# Nanobody edits against a Pseudomonas syringae group toxin

The nanobody covered a surface formed by two helices and a strand of a toxin from the Pseudomonas syringae group. This surface mixed acidic side chains with aliphatic and aromatic ones. All structures, and the effect of every edit, were inferred from computed predictions rather than measured.

Target sequence: MAEYRLAPAAERDLEAIWVYTFHEWGSTQANRYIDSITKVFTELAHSPKTAQTCDHIRAGYRRRSVGRHMIYFRVMPYGIAITRILHERMDAQSYI

Starting nanobody: AVQLQASGGGFVQPGGSLRLSCAASGFTDRIYAMGWFRQAPGKEREFVSAIRWLSGTTYYADSVKGRFTISRDNSKNTVYLQMNSLRAEDTATYYCARSKEEVDEDELGEENFDVWGQGTQVTVSS

Computed backbone of the complex, before any changes:
């Protein structure tokens, strides 16, 4: 079965997203938003080639939007490796 | 202080199913991971399953993989353990627990969990 794993930087990105969302809109909204992101992880692990390639940012990477964020990942033998989760306004080339 | 309330145990025939719940309350900090352990009479408490709170990454003991499914509901601060294809060897008191810090597959020993529920009895017999 295909699975997903988060790189250390992606783990920190996810935590920062929860903290920010919690402070702005409270625990209910923060939890819902995190659930929406992790559901996309599951979808991508199952069907990774449905996501857009983004070789112009980094060769071998794919991306998928969710809410206000972009998930960057690579295909791996076990499924996918989530490398970063960046806000849509961030310059991905500066952070990837 | 964080309190954990486990429920859903009971008596079931071999091959049956049960769903355990563990509700967490009293948080002053974020949850890192939640897990299930079990202890049969005369045996040491053993790891069953765990889930990372934010990422949803799951871990299972080999003895339950494919039969048990851990899940969580962020909005209710609740962790579930769906137990299918139950066997006599699954008979035990099941405990839910909260990890001290983030865990990975090498950090699933009971020493890494600092808050424990009271336990719920699961009995599998004909």
């Amino acid at each position: 079965m295909a699975e997903y794993r988060l790189a250390p930087a992606a783990e920190r990105d996810l935590e920062a997203i929860w903290v920010y969302t919690f402070h702005e809109w409270g625990s209910t909204q923060a939890n819902r938003y995190i659930d929406s992101i992790t559901k996309v992880f599951t979808e991508l692990a199952h069907s990774p080639k449905t996501a857009q390639t983004c070789d112009h940012i980094r060769a071998g990477y794919r991306r998928r939007s969710v809410g206000r964020h972009m998930i960057y990942f690579r295909v791996m033998p076990y499924g996918i490796a989530i490398t970063r989760i960046l806000h849509e306004r961030m310059d991905a080339q500066s952070y990837i | 202080a964080v309190q954990l309330q486990a429920s859903g145990g009971g008596f079931v025939q071999p091959g049956g199913s049960l769903r355990l719940s563990c509700a967490a309350s009293g948080f002053t900090d974020r949850i890192y991971a939640m897990g299930w352990f079990r202890q049969a009479p005369g045996k040491e408490r053993e790891f069953v399953s765990a889930i990372r709170w934010l990422s949803g990454t799951t871990y299972y003991a080999d003895s339950v993989k494919g039969r048990f499914t851990i899940s969580r509901d962020n909005s209710k601060n609740t962790v579930y353990l769906q137990m299918n294809s139950l066997r006599a060897e699954d008979t035990a008191t099941y405990y839910c627990a909260r990890s001290k810090e983030e865990v990975d597959e090498d950090e699933l020993g009971e020493e890494n969990f600092d808050v424990w529920g009271q336990g719920t009895q699961v009995t599998v017999s004909s």

Residues were numbered sequentially along each chain, not by an antibody scheme. In the starting model, the binder's CDR1 met target Trp18, while CDR2 reached both helices and the strand. Binder Arg52 formed a salt bridge with target Glu11, and framework Arg72 and Asn74 engaged target Asp35. Each design was made from, and compared with, the best one so far, called the template.

## CDR2 and CDR3

The first design combined W53A, S55T and E107Q. Binder Ser55 had formed a backbone hydrogen bond to target Tyr4 and rested against Leu6, whereas binder Trp53 and Glu107 had no stable contacts. The variant's predicted affinity for the target increased greatly, and it became the template. Thr55 kept the serine's contacts and added target Glu11, Ala53 grazed target Ile34, and Gln107 made no lasting contact. Binder Leu54 lost its contact with target Trp18. Threonine's extra methyl group or the removal of a bulky tryptophan may have seated CDR2 better, but this design did not separate the edits.

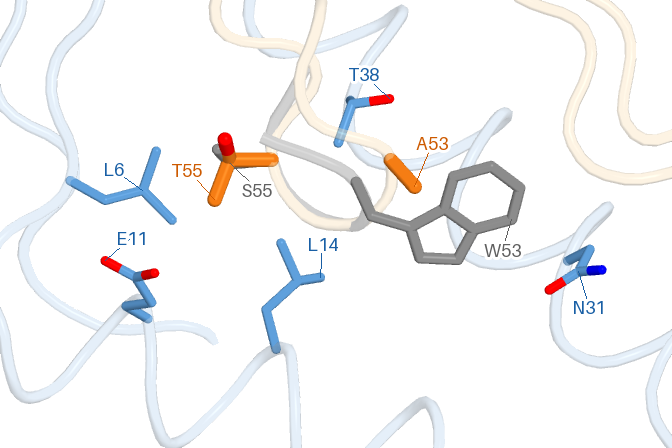
S55T and W53A near target Leu6, Glu11 and Leu14, with old side chains in gray, new ones in orange and target residues in blue. Only one of the repeated predictions is pictured each time, with dashes for its possible hydrogen bonds; only those that persist from model to model count as bonds in the text.

E101G replaced a CDR3 glutamate that had no stable contact with the target. Predicted binding came out much weaker than for the template. The variant could not be placed reliably on the toxin, and the contacts did not explain why.

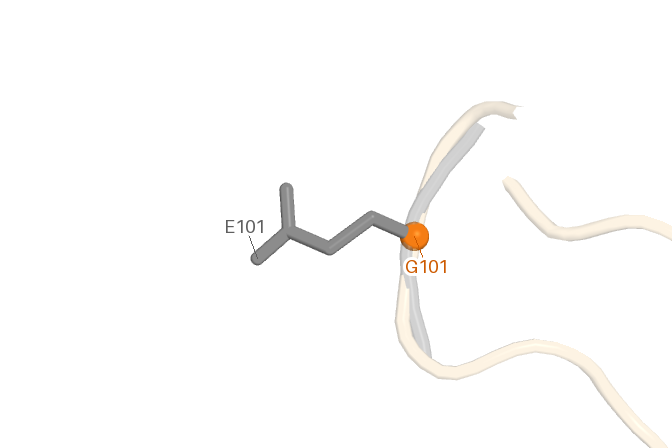
E101G laid onto the template's pose, with no target residue close enough to be drawn.

L54M changed the CDR2 leucine that lay against target Leu14 and Glu15. In this binder, the edit sharply reduced predicted binding, and no dependable pose emerged. Methionine is also hydrophobic, so the site may have depended on leucine's branched, less flexible shape.

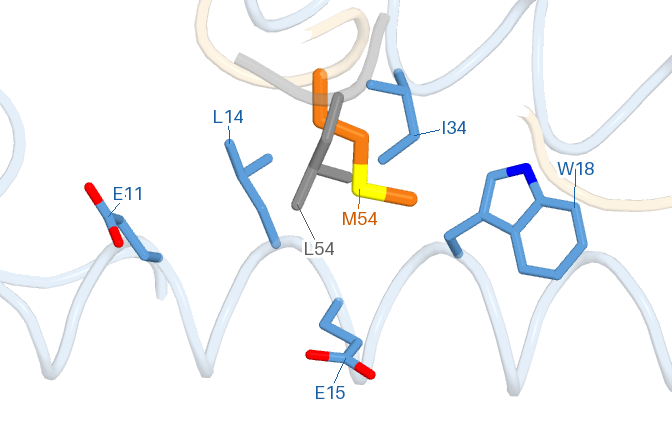
L54M among target Glu11, Leu14, Glu15, Trp18 and Ile34.

L54Y put an aromatic ring in place of the same leucine beside target Leu14 and Glu15. With this edit, modelled binding weakened greatly, and the binder's placement was uncertain. Tyrosine was plausibly too large for the space against the helix.

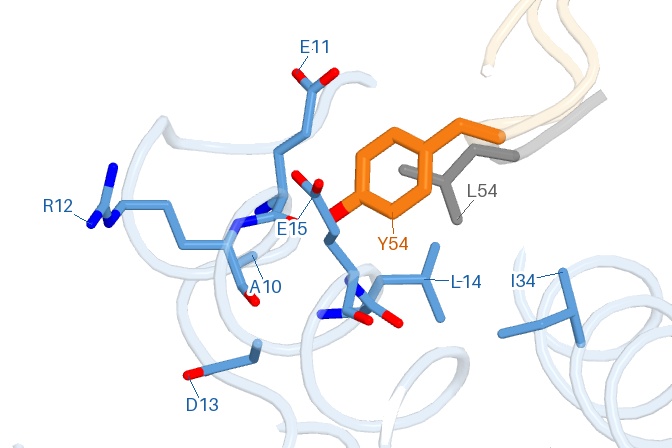
L54Y laid onto the template's pose, near target Glu11, Leu14, Glu15 and Ile34.

## The loops facing the target's glutamates and strand

R30N replaced the CDR1 arginine, which in the template formed a salt bridge with target Glu15. Binding was computed for this edit, which hurt it badly. No reliable complex was obtained. A short, neutral, polar side chain probably gave up the salt bridge without supplying useful packing in return.

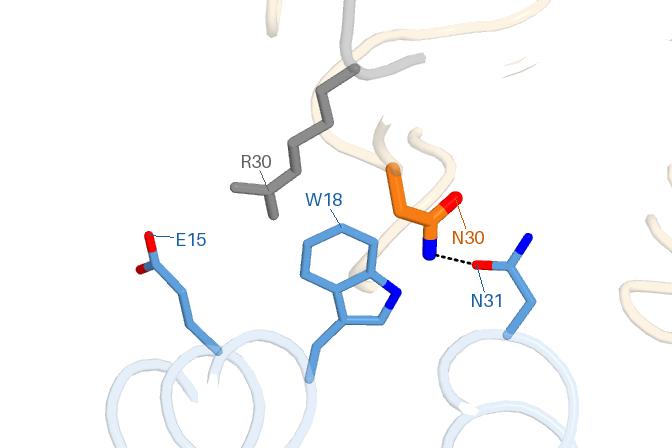
R30N beside target Glu15, Trp18 and Asn31.

G56L added a side chain to a CDR2 glycine that shared a backbone hydrogen bond with target Tyr4. The variant's predicted affinity decreased steeply, leaving its pose unresolved. Glycine permits close approach and unusual backbone angles, either of which the loop may have needed at the strand.

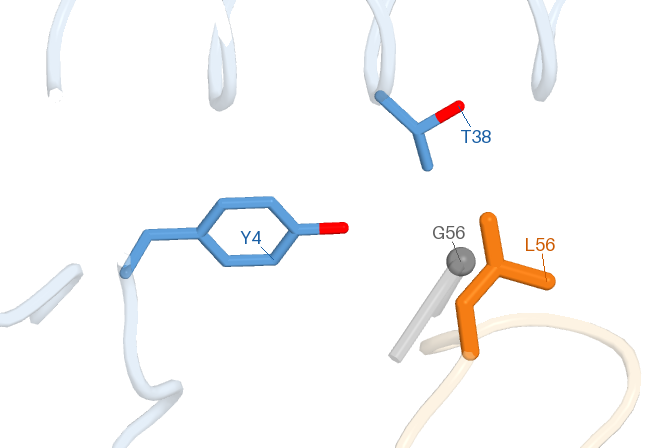
G56L near target Tyr4 and Thr38.

The next design carried R30K, L54H and T57N. Binder Arg30 had paired with target Glu15, Leu54 had contacted target Leu14 and Glu15, and Thr57 had brushed target Tyr4. Modelled binding came out far weaker than for the template, with no trustworthy pose. A poor fit of polar histidine would agree with the other results at position 54, although the accompanying edits could also have contributed.

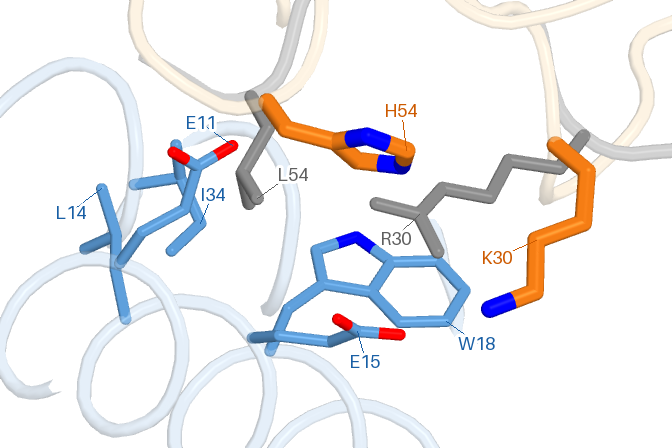
L54H and R30K laid onto the template's pose, near target Leu14, Glu15 and Trp18.

R52N, L54Y and G56V together altered the CDR2 residues that, respectively, bridged to target Glu11, lay against Leu14 and Glu15, and bonded to Tyr4. In this binder, they greatly reduced expected binding, and the new contacts could not be assigned. L54Y alone had already caused a large loss, so the result said little about the other two edits.

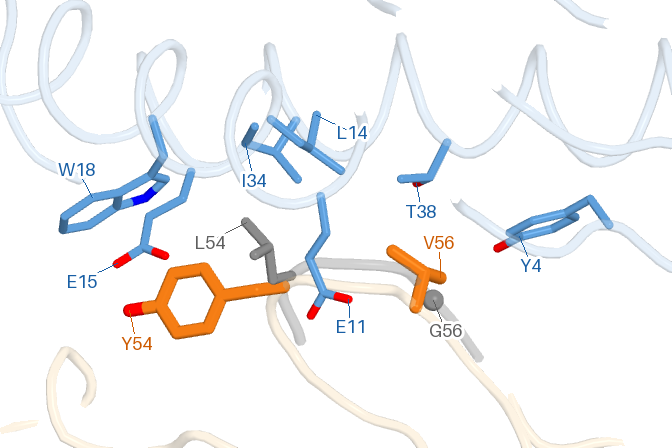
L54Y and G56V laid onto the template's pose, near target Tyr4, Glu11, Leu14 and Glu15.

## CDR1 and CDR3

T28M, R30L and G109T were introduced together. Of the original binder residues, only Arg30 had a stable contact, its salt bridge with target Glu15. With these edits, predicted binding improved, and all three were carried forward. Leu30 nestled against target Trp18, Asn31 and Ile34, while Met28 and Thr109 in the binder made no lasting contacts. Binder Phe27 also met target Phe22, and binder Glu102 came near the like-charged target Glu11. Hydrophobic packing by CDR1 may have outweighed the lost salt bridge, though R30L was never tested alone.

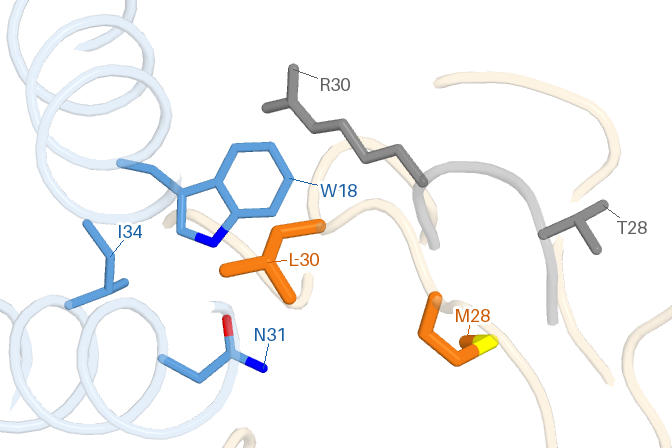
R30L and T28M near target Trp18, Asn31 and Ile34, with the old binder laid onto the new pose.

E101G was then made in this new template, where binder Glu101 still had no stable target contact. Binding was computed for the edit, which this time helped it, and the design became the template. Gly101 made no contact either, and binder Leu30 lost its contact with target Asn31, so the contacts did not account for the gain. The same edit had been very harmful earlier, which suggested an indirect effect, perhaps on CDR3 conformation, that depended on the surrounding sequence.

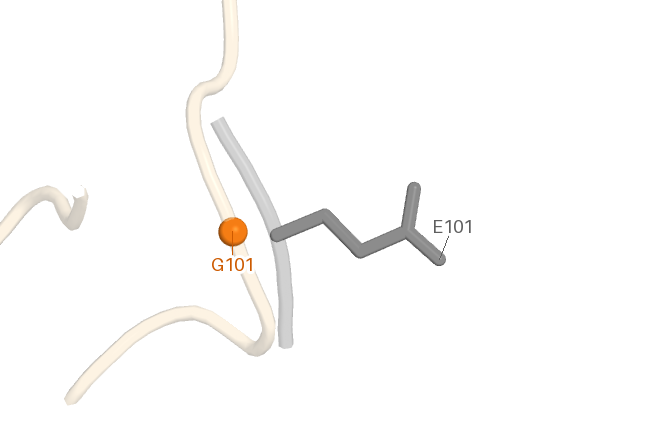
E101G in CDR3, with no target residue near enough to be shown.

## CDR2 at the strand and CDR1 at the aromatic patch

T55S restored the starting serine in place of the binder threonine, which bonded through the backbone to target Tyr4 and leaned on Glu11. The variant's predicted affinity decreased greatly. Ser55 kept the hydrogen bond but touched target Leu6 instead of Glu11, and framework Ser75 lost contact with target Arg32. This single edit showed that threonine's methyl group mattered in this template, possibly by setting the loop's position against the helix.

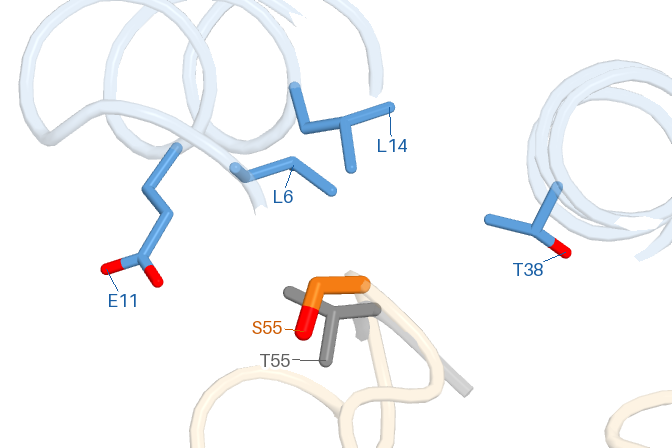
T55S among target Leu6, Glu11, Leu14 and Thr38.

L54A trimmed the binder leucine that contacted target Leu14 and Glu15. Computed binding came out much weaker than for the template, and no pose was well defined. Alanine probably left the space underfilled. Together with methionine and tyrosine, it pointed to a need for a particular size and shape.

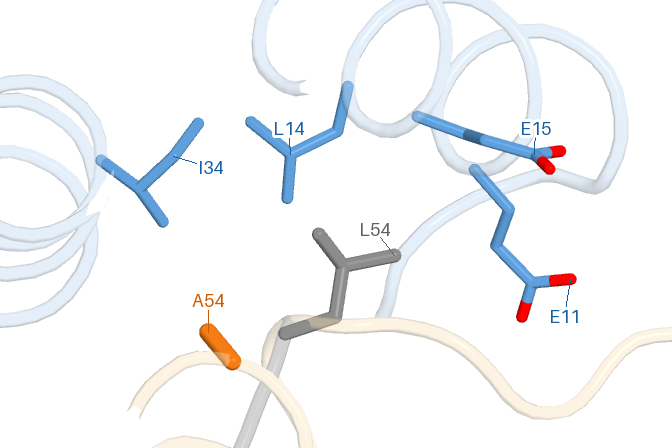
L54A near target Glu11, Leu14, Glu15 and Ile34.

F27E, M28F and D29W changed three consecutive CDR1 residues. Phe27 had rested on target Phe22 and Asp29 on target Trp18, while Met28 had no stable partner. In this binder, the edits strongly reduced predicted binding. Trp29 still met target Trp18, but binder Glu27 and Phe28 made no lasting contacts. Binder Ile31 lost its contact with target Glu15, and binder Gly56 lost its bond to target Tyr4. Binder Leu30 regained target Asn31, and binder Glu102 approached the like-charged target Glu15. Loss of the aromatic pairing and a wider shift of the interface were both plausible causes.

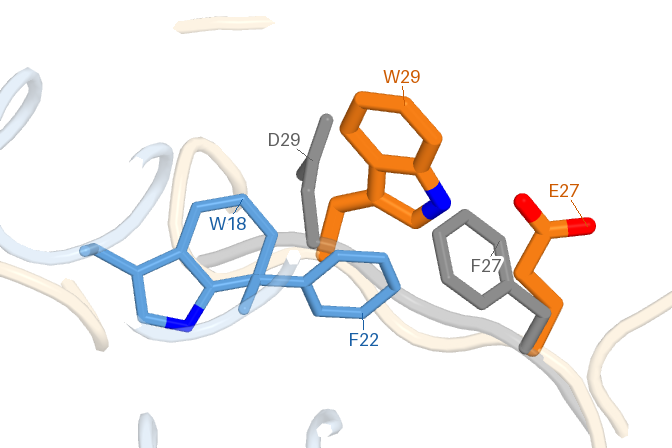
D29W and F27E beside target Trp18 and Phe22.

T55V exchanged a hydroxyl for a methyl group on the binder residue that engaged target Tyr4 and Glu11. With this edit, modelled binding weakened, though less than with serine. Val55 retained both contacts and added target Leu6, and binder Leu30 again touched target Asn31. The contacts offered no explanation for the loss. Valine preserves threonine's branching and serine its hydroxyl, so the position appeared to benefit from both features.

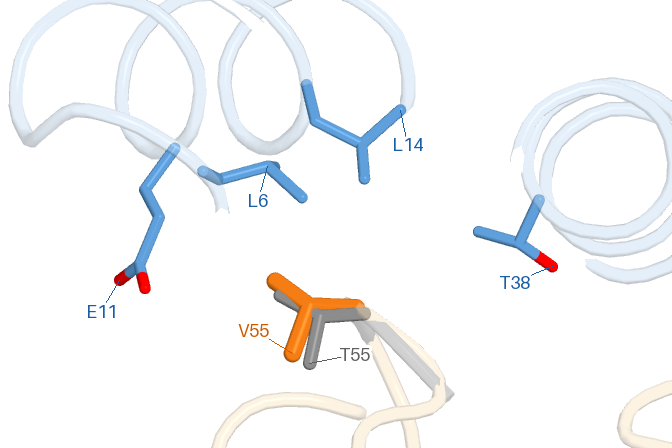
T55V among target Leu6, Glu11, Leu14 and Thr38.

Another design combined L30I, L54M and T55S. Binder Leu30 had contacted target Trp18 and Ile34, Leu54 had met target Leu14 and Glu15, and Thr55 had engaged target Tyr4 and Glu11. Binding was predicted for the combination, which hurt it severely and left no reliable pose. Although all three edits were chemically conservative, L54M and T55S had each been costly alone, so the effect of L30I remained unknown.

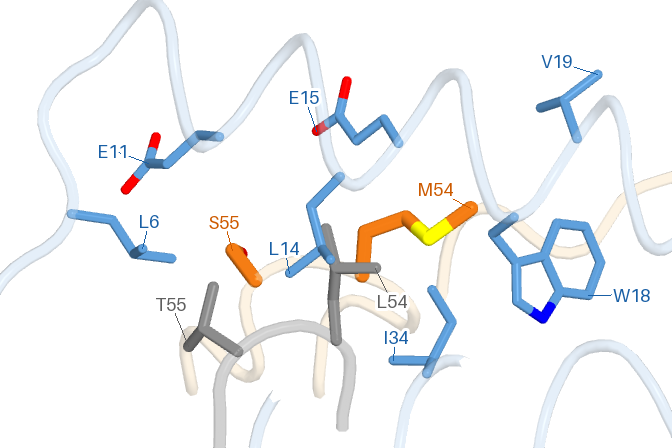
L54M and T55S near target Leu6, Glu11, Leu14 and Glu15.

D29I, L30P and T57A were made together. Binder Asp29 and Leu30 had both lain against target Trp18, Leu30 had also reached target Ile34, and Thr57 had lightly touched target Tyr4. The variant's expected affinity decreased sharply, and its orientation on the toxin was uncertain. Proline may have distorted CDR1 while removing leucine's packing, but its share of the loss was not isolated.

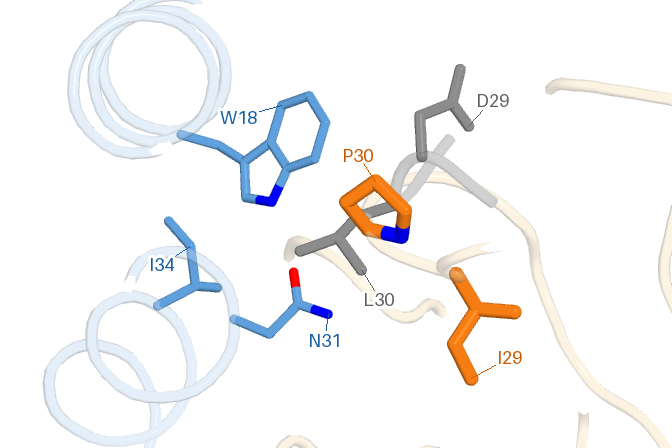
L30P and D29I laid onto the template's pose, near target Trp18, Asn31 and Ile34.

F27Y, D29L and G56Y replaced binder residues that had contacted target Phe22, Trp18 and Tyr4, respectively. Predicted binding came out far weaker than for the template, without a credible pose. A bulky residue at position 56 may have crowded the strand, consistent with G56L, although the CDR1 edits could not be excluded.

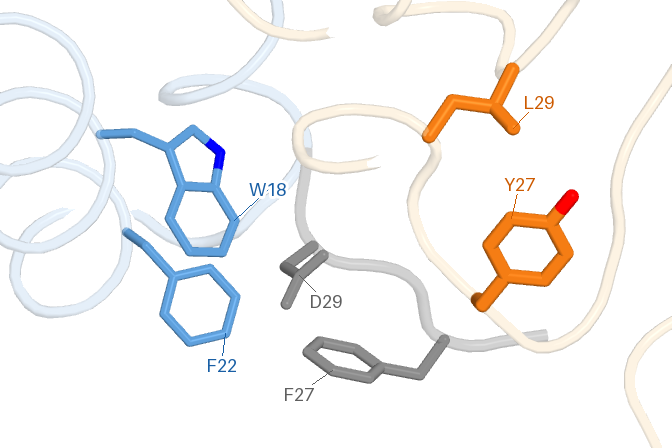
F27Y and D29L laid onto the template's pose, beside target Trp18 and Phe22.

## The whole interface

The best design carried T28M, R30L, W53A, S55T, E101G, E107Q and G109T. Its predicted binding was far better than that of the starting nanobody, and its interface was modelled with confidence.

Final nanobody: AVQLQASGGGFVQPGGSLRLSCAASGFMDLIYAMGWFRQAPGKEREFVSAIRALTGTTYYADSVKGRFTISRDNSKNTVYLQMNSLRAEDTATYYCARSKGEVDEDQLTEENFDVWGQGTQVTVSS

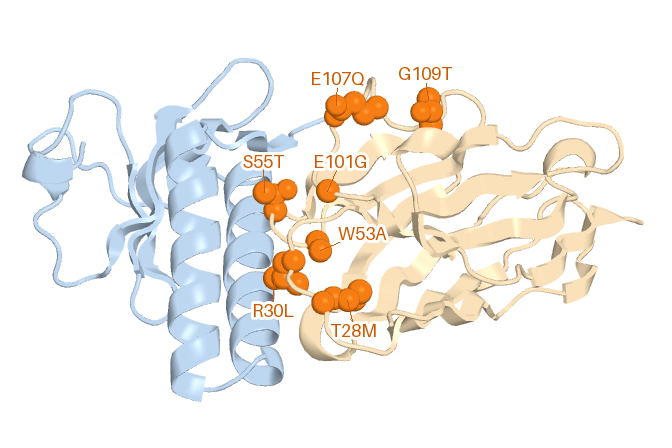
The final complex, with the target in pale blue, the binder in pale orange and side chains that differ from the start as orange spheres.

The predictions favored a closely fitted CDR2, with leucine at 54 against target Leu14 and Glu15, threonine at 55 against target Glu11, and glycine at 56. The last two also formed backbone hydrogen bonds to target Tyr4. Single edits supported all three preferences. In CDR1, combined edits suggested a preference for hydrophobic packing, with Leu30 on target Trp18 and Ile34 and Phe27 on target Phe22, flanked by binder Asp29 and Ile31.

The favored design also met the target's acidic residues with salt bridges, from binder Arg52 to target Glu11 and from binder Arg72 to target Asp35. Framework Asn74 hydrogen-bonded to target Asn31 and Asp35. None of these binder residues was edited alone.

The predictions argued against resizing or reshaping Leu54, adding bulk at 56, using serine or valine at 55, or placing asparagine at 30. They also cautioned against treating conservative edits as safe, or assuming that an edit outside the interface would behave alike in every template.